The target is Killer protein, a small bacterial protein. Its site is a largely helical face, mixing hydrophobic and charged side chains, with an adjoining loop.

Target sequence: MIKSFKHKGLRKFFETGSVSGIQPGHKQKLRIRLIALDTATCIEDMNTPGWRLHSLKGDRQGLWAIDVNRNWRIVFEFKDGNAYIVDYEDYH

Starting nanobody: QLQLVETGGGLVKPGGSLRLSCVVSGFSVDSYFMAWVRQAPGKELEWVSSIRASPGRTYYEDSVKGRFTISTDNAKNTLYLQMSSLKPEDTAVYYCARLNLKSPSGTFDHWGQGTQVTVSS

This is the structural model for those sequences.
């Protein structure tokens, strides 16, 4: 279950459907990924082909990432079936 | 052999109501994310609503929140979309679809043939 967001625009999108704080062209991809994250019970539930689930390293150790596209990703902490500090970033 | 069959479409006046049904065979409706997706004439597919019956979560596109209700009946292996306060903008073919996050694309892997909903004076 998603318990917190870092990204305010992504939170607004998840809670209200407003695209004002996200890339509008990502709407469908973000919807599916957030629904999957909200219902995940273990991190392996996020291991969908093409999403390239991986853990981050260094200063971001303890975080997971999945792709939205070549340039954008969703980053989150996952613990005991819950997602925290869910973020959405351009990572060229 | 997986099958999804939509029914319940029709012609309705603005402000009216319809209930769409999707009878599922070959898998349990409660075991997957199920969705309603619509396509207006000349438009792209638009996601409308999704449900995961266990743990019982529902999701709605912003334009249909408060007007549409997605549900399942496990005994009948059927997905529903209760539509009320219908608007001309809701005119579309409505598809029932199964989301399979384990598929190669992580997207909808099975679709019904669709049912037409027309909202017109």
């Amino acid at each position: 279950m998603i318990k917190s967001f870092k990204h305010k625009g992504l939170r607004k999108f998840f809670e209200t459907g407003s695209v004002s704080g996200i890339q509008p062209g990502h709407k469908q991809k973000l919807r599916i990924r957030l629904i999957a994250l909200d219902t995940a019970t273990c991190i392996e539930d996020m291991n969908t082909p093409g999403w390239r689930l991986h853990s981050l390293k260094g200063d971001r150790q303890g975080l997971w990432a999945i792709d939205v596209n070549r340039n954008w990703r969703i980053v989150f902490e996952f613990k005991d079936g819950n997602a925290y500090i869910v973020d959405y970033e351009d990572y060229h | 052999q997986l099958q999804l069959v939509e029914t319940g479409g029709g012609l309705v006046k603005p402000g009216g109501s319809l209930r769409l049904s999707c009878v599922v065979s070959g898998f349990s409706v409660d075991s997957y994310f199920m969705a309603w997706v619509r396509q207006a004439p000349g438009k792209e597919l638009e996601w409308v609503s999704s449900i995961r019956a266990s743990p019982g979560r529902t999701y709605y596109e912003d334009s249909v929140k408060g007007r549409f209700t997605i549900s399942t009946d496990n005994a009948k292996n059927t997905l529903y979309l209760q539509m009320s306060s219908l608007k001309p903008e809701d005119t579309a073919v409505y598809y029932c679809a199964r989301l399979n996050l384990k598929s190669p694309s992580g997207t909808f892997d099975h679709w019904g043939q669709g049912t037409q909903v027309t909202v017109s004076s």

The structures here are modeled, so every effect on binding is a prediction, not a measurement. Numbering runs sequentially along each chain, and residues belong to the nanobody unless marked as the target's.

Initially, Phe33 in CDR1 and Tyr59 in CDR2 rest against target Ile35, while Leu99 and Leu101 in CDR3 cover target Ile32, Ala36 and Trp51.

## Trial 1

How does the starting design fare with p.Arg57Trp, p.Ser103Tyr and p.Gly106Gln?

The variant scores far below it and cannot be placed reliably on the target. Tryptophan cannot form Arg57's salt bridge with target Asp38, and the larger CDR3 residues may crowd target Pro49, but neither explanation is isolated.

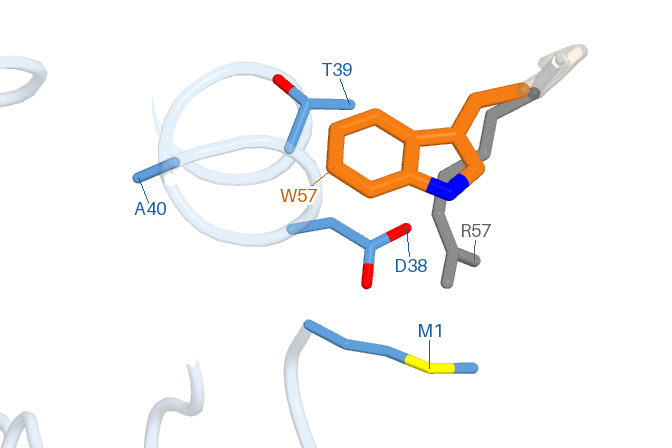
Overlaid on the earlier pose, p.Arg57Trp is shown with the old side chain gray, the new orange, and target Met1, Asp38 and Thr39 blue. Each close-up shows one of several predicted models, with close polar atoms joined by dashes; the text counts only contacts that most of the models share.

## Trial 2

What comes of p.Arg52Lys in CDR2 and p.Ser105Gly in CDR3?

The pair is predicted to strengthen binding and is carried forward. Ser105 only grazes target Pro49, whereas Gly105 uses its backbone to hydrogen-bond with that residue's backbone and with target Trp51. Glycine's flexibility may let the loop settle closer. Lys52 brushes target Thr39, where arginine has no lasting contact.

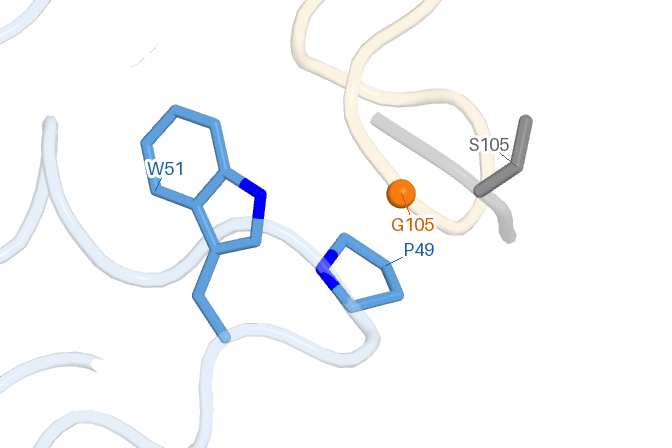
The p.Ser105Gly mutation beside target Pro49 and Trp51.

## Trial 3

What happens with p.Ser50Arg in CDR2 and p.Leu101Val in CDR3?

This variant scores far below the best design so far, with no dependable pose. Valine may be too short to replace leucine against target Ala36 and Trp51, or arginine too large for serine's place beside target Ile35.

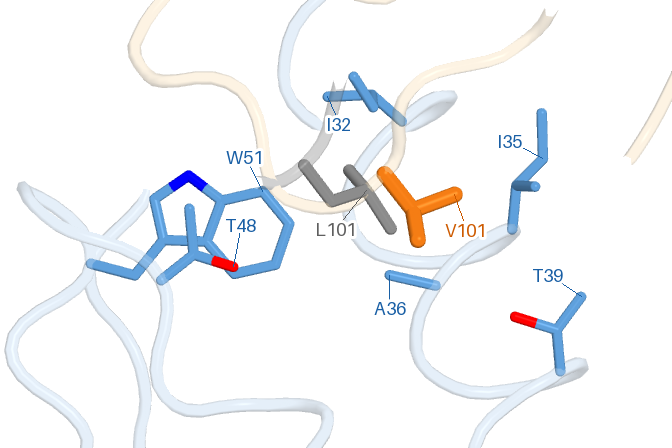
The p.Leu101Val mutation overlaid on the earlier pose, with target Ala36, Thr48 and Trp51.

## Trial 4

How do p.Pro104Asp and p.Phe108Tyr, both in CDR3, perform?

Together they score above the best design so far, and both are kept. Asp104 skims target Pro49, as proline does, and also target Gly50. Tyr108 loses phenylalanine's faint contact with target Gln28. These small differences do not explain the gain.

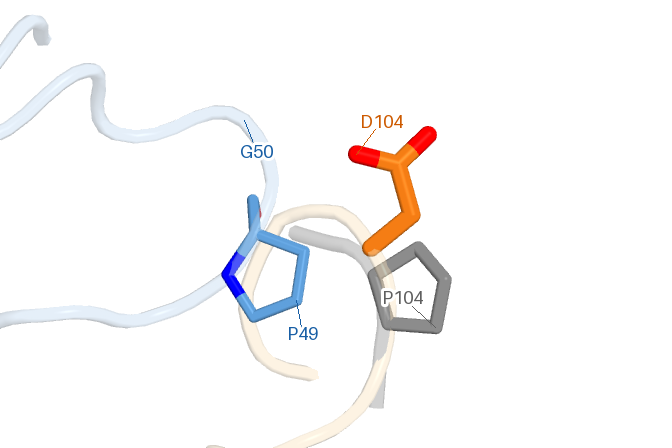
The p.Pro104Asp mutation near target Pro49 and Gly50.

## Trial 5

What if CDR3 takes p.Leu101Tyr and p.Asp104Val?

Binding is predicted to weaken greatly. Tyr101 retains leucine's packing against target Ala36 and Trp51 and its backbone hydrogen bond to target Thr48, while Val104 stays peripheral. Over in CDR2, Pro55 loses contact with target Thr39, so the larger ring may shift how the nanobody sits.

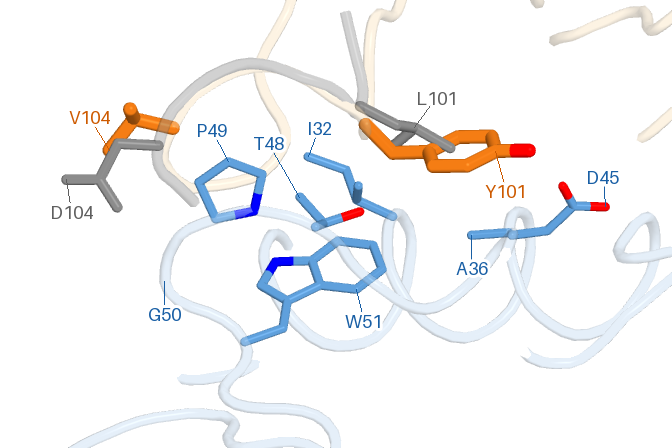
The p.Leu101Tyr and p.Asp104Val mutations among target Ala36, Thr48, Pro49 and Trp51.

## Trial 6

Where do the CDR3 mutations p.Ser103Asn and p.Tyr108Leu leave the design?

It scores far below the best design so far. Asn103 brushes target Thr48 and Pro49 just as serine does, and Leu108 adds only a glancing contact with target Gln28. The contacts leave the drop unexplained.

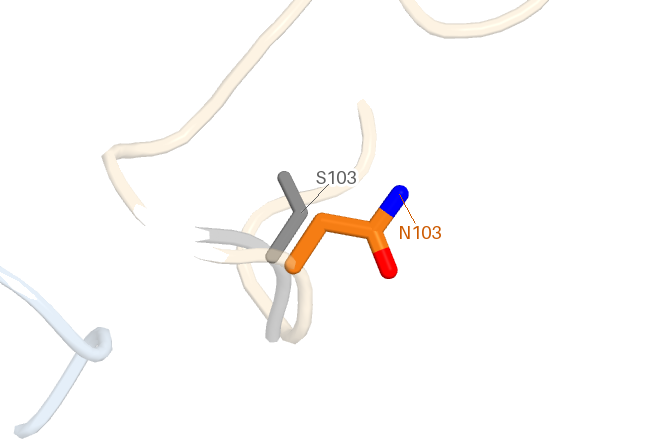
The p.Ser103Asn mutation, with no target residue near enough to draw.

## Trial 7

What does reverting two CDR3 positions with p.Gly105Ser and p.Tyr108Phe do?

It is predicted to weaken binding sharply. Ser105 hydrogen-bonds to the backbone of target Pro49 but lacks glycine's bond to target Trp51, which may contribute. Neither ring at 108 holds a steady target contact.

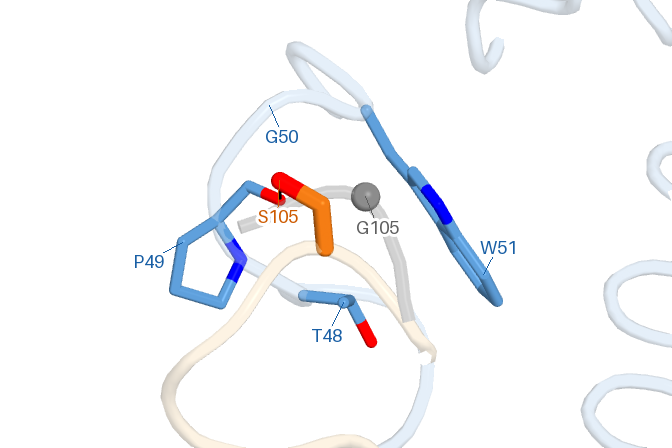
The p.Gly105Ser mutation beside target Thr48 through Trp51.

## Trial 8

How does p.Phe33Val in CDR1 combine with p.Pro55Leu and p.Arg57Val in CDR2?

The combination scores above the best design so far and replaces it. Val33 keeps phenylalanine's contact with target Ile35 but leaves target Thr39, and Val57 only grazes target Met1 and Thr39, where arginine packs. Leu55 takes over proline's contact with that threonine, and Lys52 now rests against it too. Smaller neighbors may let CDR2 fit better, though no single mutation can take the credit.

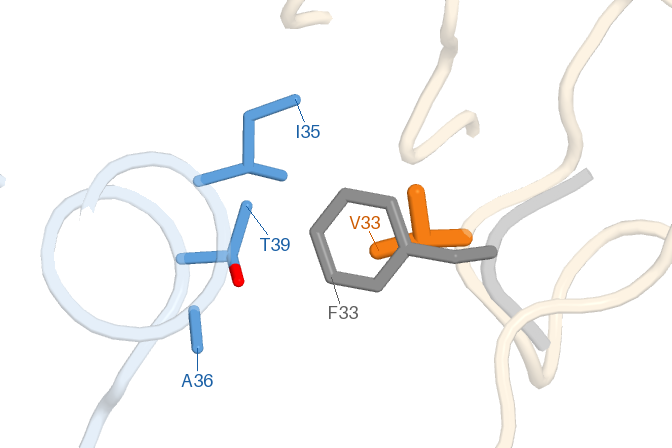
The p.Phe33Val mutation with target Ile35, Ala36 and Thr39.

## Trial 9

What follows from p.Val33Thr, p.Tyr59Phe and p.Tyr108Arg, one in each CDR?

Binding is predicted to weaken greatly, and no reliable pose emerges. Phenylalanine lacks the hydroxyl that suits Tyr59 to hydrogen-bonding with target Asp38. Threonine adds polarity at a position facing target Ile35, and arginine adds charge at one near target Ile32. Any could be costly.

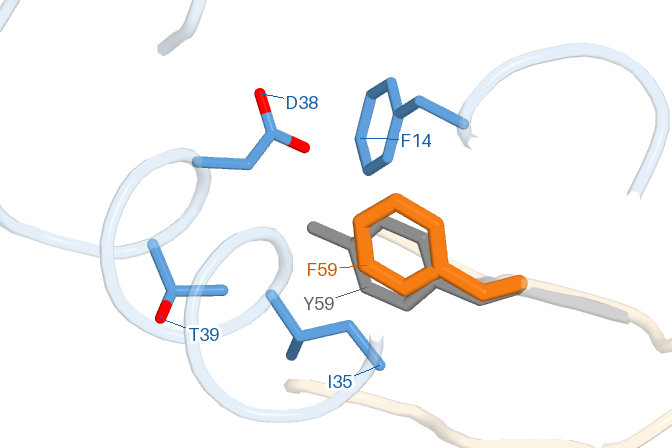
The p.Tyr59Phe mutation overlaid on the earlier pose, with target Phe14, Ile35 and Asp38.

## Trial 10

What about replacing two lysines, through p.Lys52Tyr and p.Lys102Leu?

The result scores far below the best design so far. Position 52 still lies against target Thr39, and 102 still skims target Pro49. Two positive charges are gone, but the contacts reveal no cause.

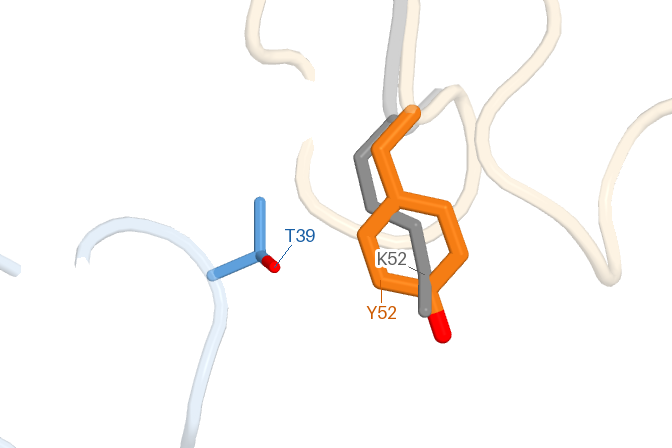
The p.Lys52Tyr mutation next to target Thr39.

## Trial 11

How does the design respond to p.Ser50Arg, p.Leu101Trp and p.Lys102Ile?

These are predicted to weaken binding severely, and the pose is uncertain. Tryptophan may overfill leucine's space against target Ala36 and Trp51. However, Arg50 also appears in trial 3, so crowding near target Ile35 is plausible too.

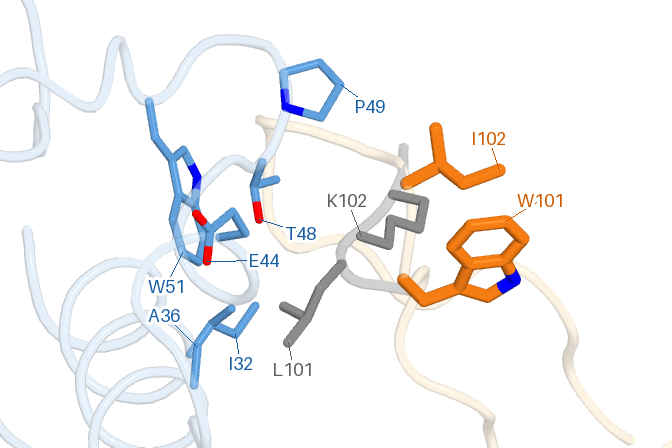
The p.Leu101Trp and p.Lys102Ile mutations overlaid on the earlier pose, with target Ala36, Pro49 and Trp51.

## Trial 12

What if p.Asn100Asp and p.Gly105Asp add negative charge to CDR3?

The variant scores below the best design so far. Asp105 gains a salt bridge with target Arg33 and hydrogen-bonds to target Trp51, but loses glycine's backbone bond to target Pro49, possibly a poor exchange. Position 100 has no lasting target contact either way.

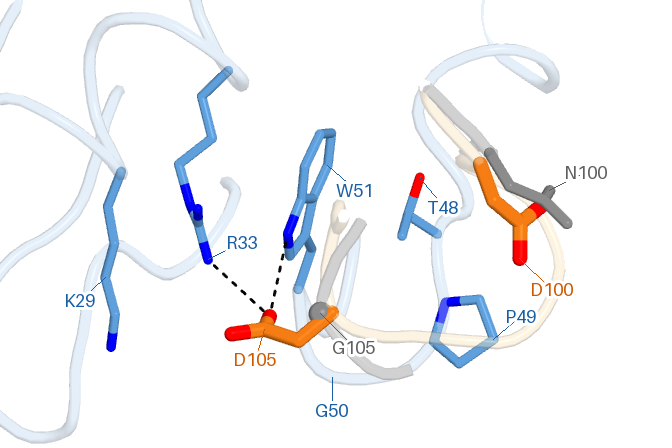
The p.Gly105Asp and p.Asn100Asp mutations with target Arg33, Pro49 and Trp51.

## Trial 13

What is the effect of p.Tyr59His, p.Lys102Trp and p.Tyr108Leu?

A large weakening of binding is predicted. His59 preserves most of tyrosine's contacts, including the hydrogen bond to target Asp38, but no longer reaches target Thr39. Leu108 loses a light touch on target Ile32, and Trp102 remains peripheral. New contacts elsewhere, Val57 against target Thr39 and a salt bridge from Glu61 to target Arg31, do not compensate.

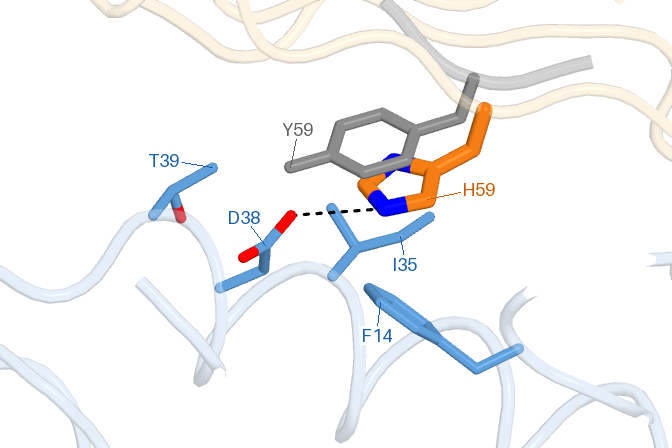
The p.Tyr59His mutation among target Phe14, Ile35, Asp38 and Thr39.

## Trial 14

How do p.Ser50Asp and p.Asp104Asn compare with the best design so far?

They score below it. Asp50 forms a salt bridge with target Arg31 and presses against target Ile35, which serine only brushes. Burying a charge beside that hydrophobic residue may cost more than the bridge returns. Asn104 stays at the interface's edge.

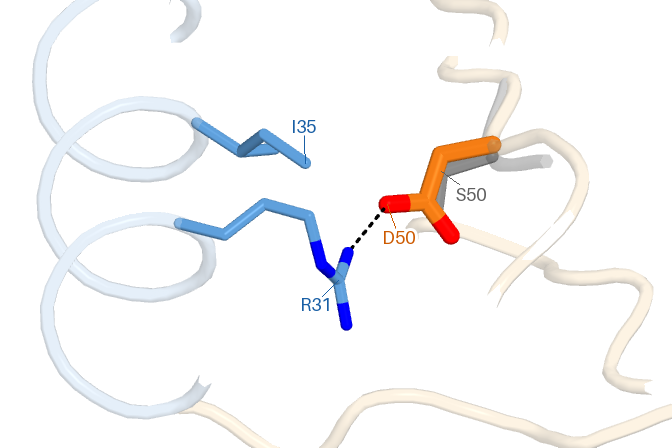
The p.Ser50Asp mutation near target Arg31 and Ile35.

## Trial 15

And what of p.Ser50Ile and p.Asp104Tyr at the same positions?

This pair is predicted to weaken binding. Light touches become fuller packing, Ile50 against target Ile35 and Tyr104 against target Pro49 and Gly50. Yet Val33 loses target Ile35, suggesting that Ile50 displaces an existing contact.

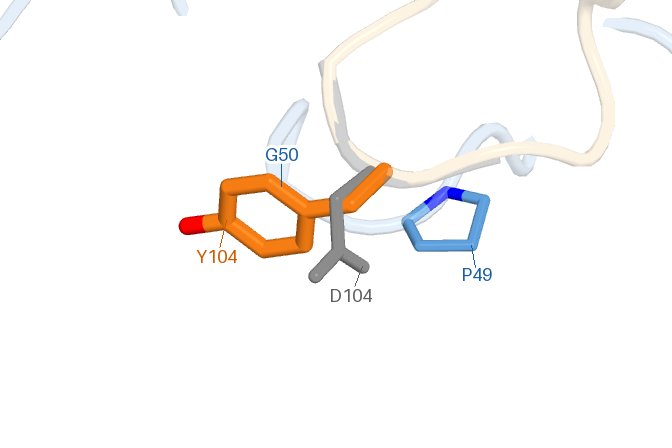
The p.Asp104Tyr mutation beside target Pro49 and Gly50.

## Trial 16

What do p.Asp30Ser in CDR1 and p.Lys102Arg and p.Asp104Ile in CDR3 bring?

The variant scores about level with the best design so far and is not adopted. Position 30 still lacks a steady contact, while 102 and 104 still graze target Pro49. Such marginal involvement may explain the tolerance.

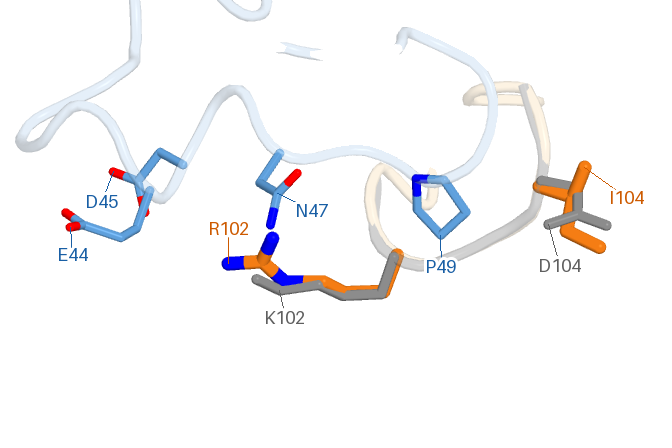
The p.Lys102Arg and p.Asp104Ile mutations with target Glu44, Asp45 and Pro49.

## Trial 17

How do p.Val33Ile, p.Leu55Ile and p.Tyr108Phe turn out?

Though chemically conservative, they score far below the best design so far. Ile33 and Ile55 maintain the packing against target Ile35 and Thr39, respectively, and Phe108 loses only a faint contact with target Ile32. That hardly accounts for the fall.

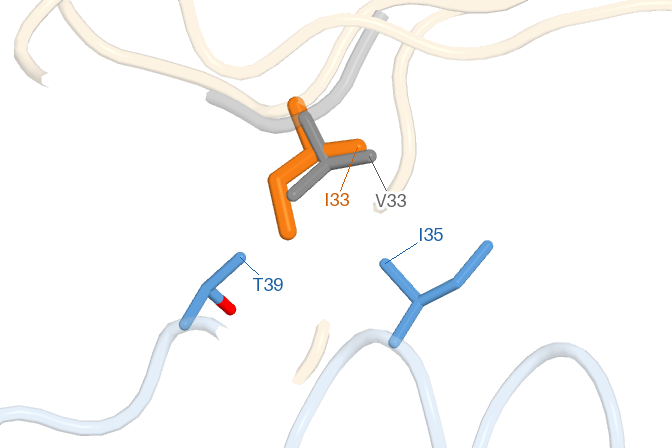
The p.Val33Ile mutation near target Ile35 and Thr39.

## Trial 18

What happens when p.Val57Arg accompanies p.Gly105Asp?

Predicted binding is essentially unchanged, and neither is kept. Arg57 rests against target Met1 and hydrogen-bonds to the backbone of target Asp38. Asp105 forms a salt bridge with target Arg33 while, unlike in trial 12, retaining both backbone bonds to target Pro49 and Trp51. That may be why aspartate is tolerated here.

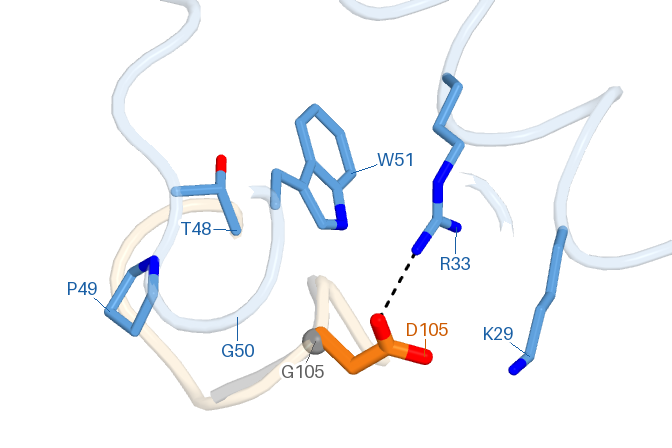
The p.Gly105Asp mutation among target Arg33, Pro49 and Trp51.

## What this target wants

The best design overall comes from trial 8 and scores far above the start. It carries p.Phe33Val, p.Arg52Lys, p.Pro55Leu, p.Arg57Val, p.Pro104Asp, p.Ser105Gly and p.Phe108Tyr, and its interface is modeled with confidence.

Final sequence: QLQLVETGGGLVKPGGSLRLSCVVSGFSVDSYVMAWVRQAPGKELEWVSSIKASLGVTYYEDSVKGRFTISTDNAKNTLYLQMSSLKPEDTAVYYCARLNLKSDGGTYDHWGQGTQVTVSS

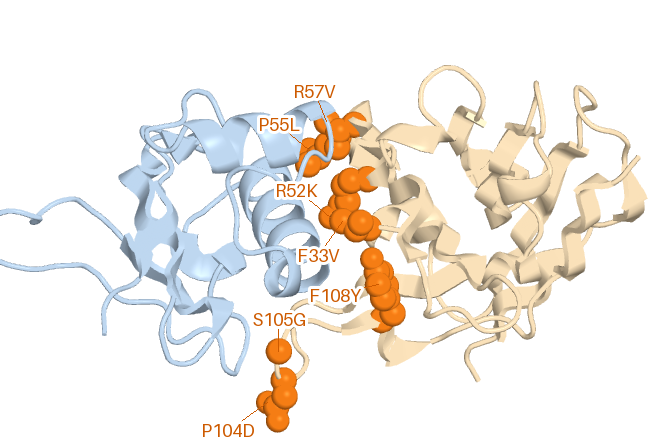
The final complex, with the target pale blue, the nanobody pale orange, and side chains that differ from the start as orange spheres.

Along the target's helices, the predictions favor modestly sized hydrophobic side chains: Val33 on target Ile35, Leu99 on target Ile32, and Leu101 spanning target Ala36 and the loop's Trp51. Lys52 and Leu55 cover target Thr39, while Tyr59 combines aromatic packing with a hydrogen bond to target Asp38. Framework residues Trp47, Asp62 and Lys65 meet target Arg31, Thr16 and Glu15, respectively. At the target's loop, the predictions favor backbone hydrogen bonds, from Leu101 to target Thr48 and from Gly105 to target Pro49 and Trp51.

They disfavor enlarging Ser50 or replacing Tyr59, Leu101 or Tyr108, although Tyr108 makes little contact and every such mutation comes with others. Added salt bridges bring no predicted gain in these variants, so preserving the existing packing and backbone bonds appears to matter more.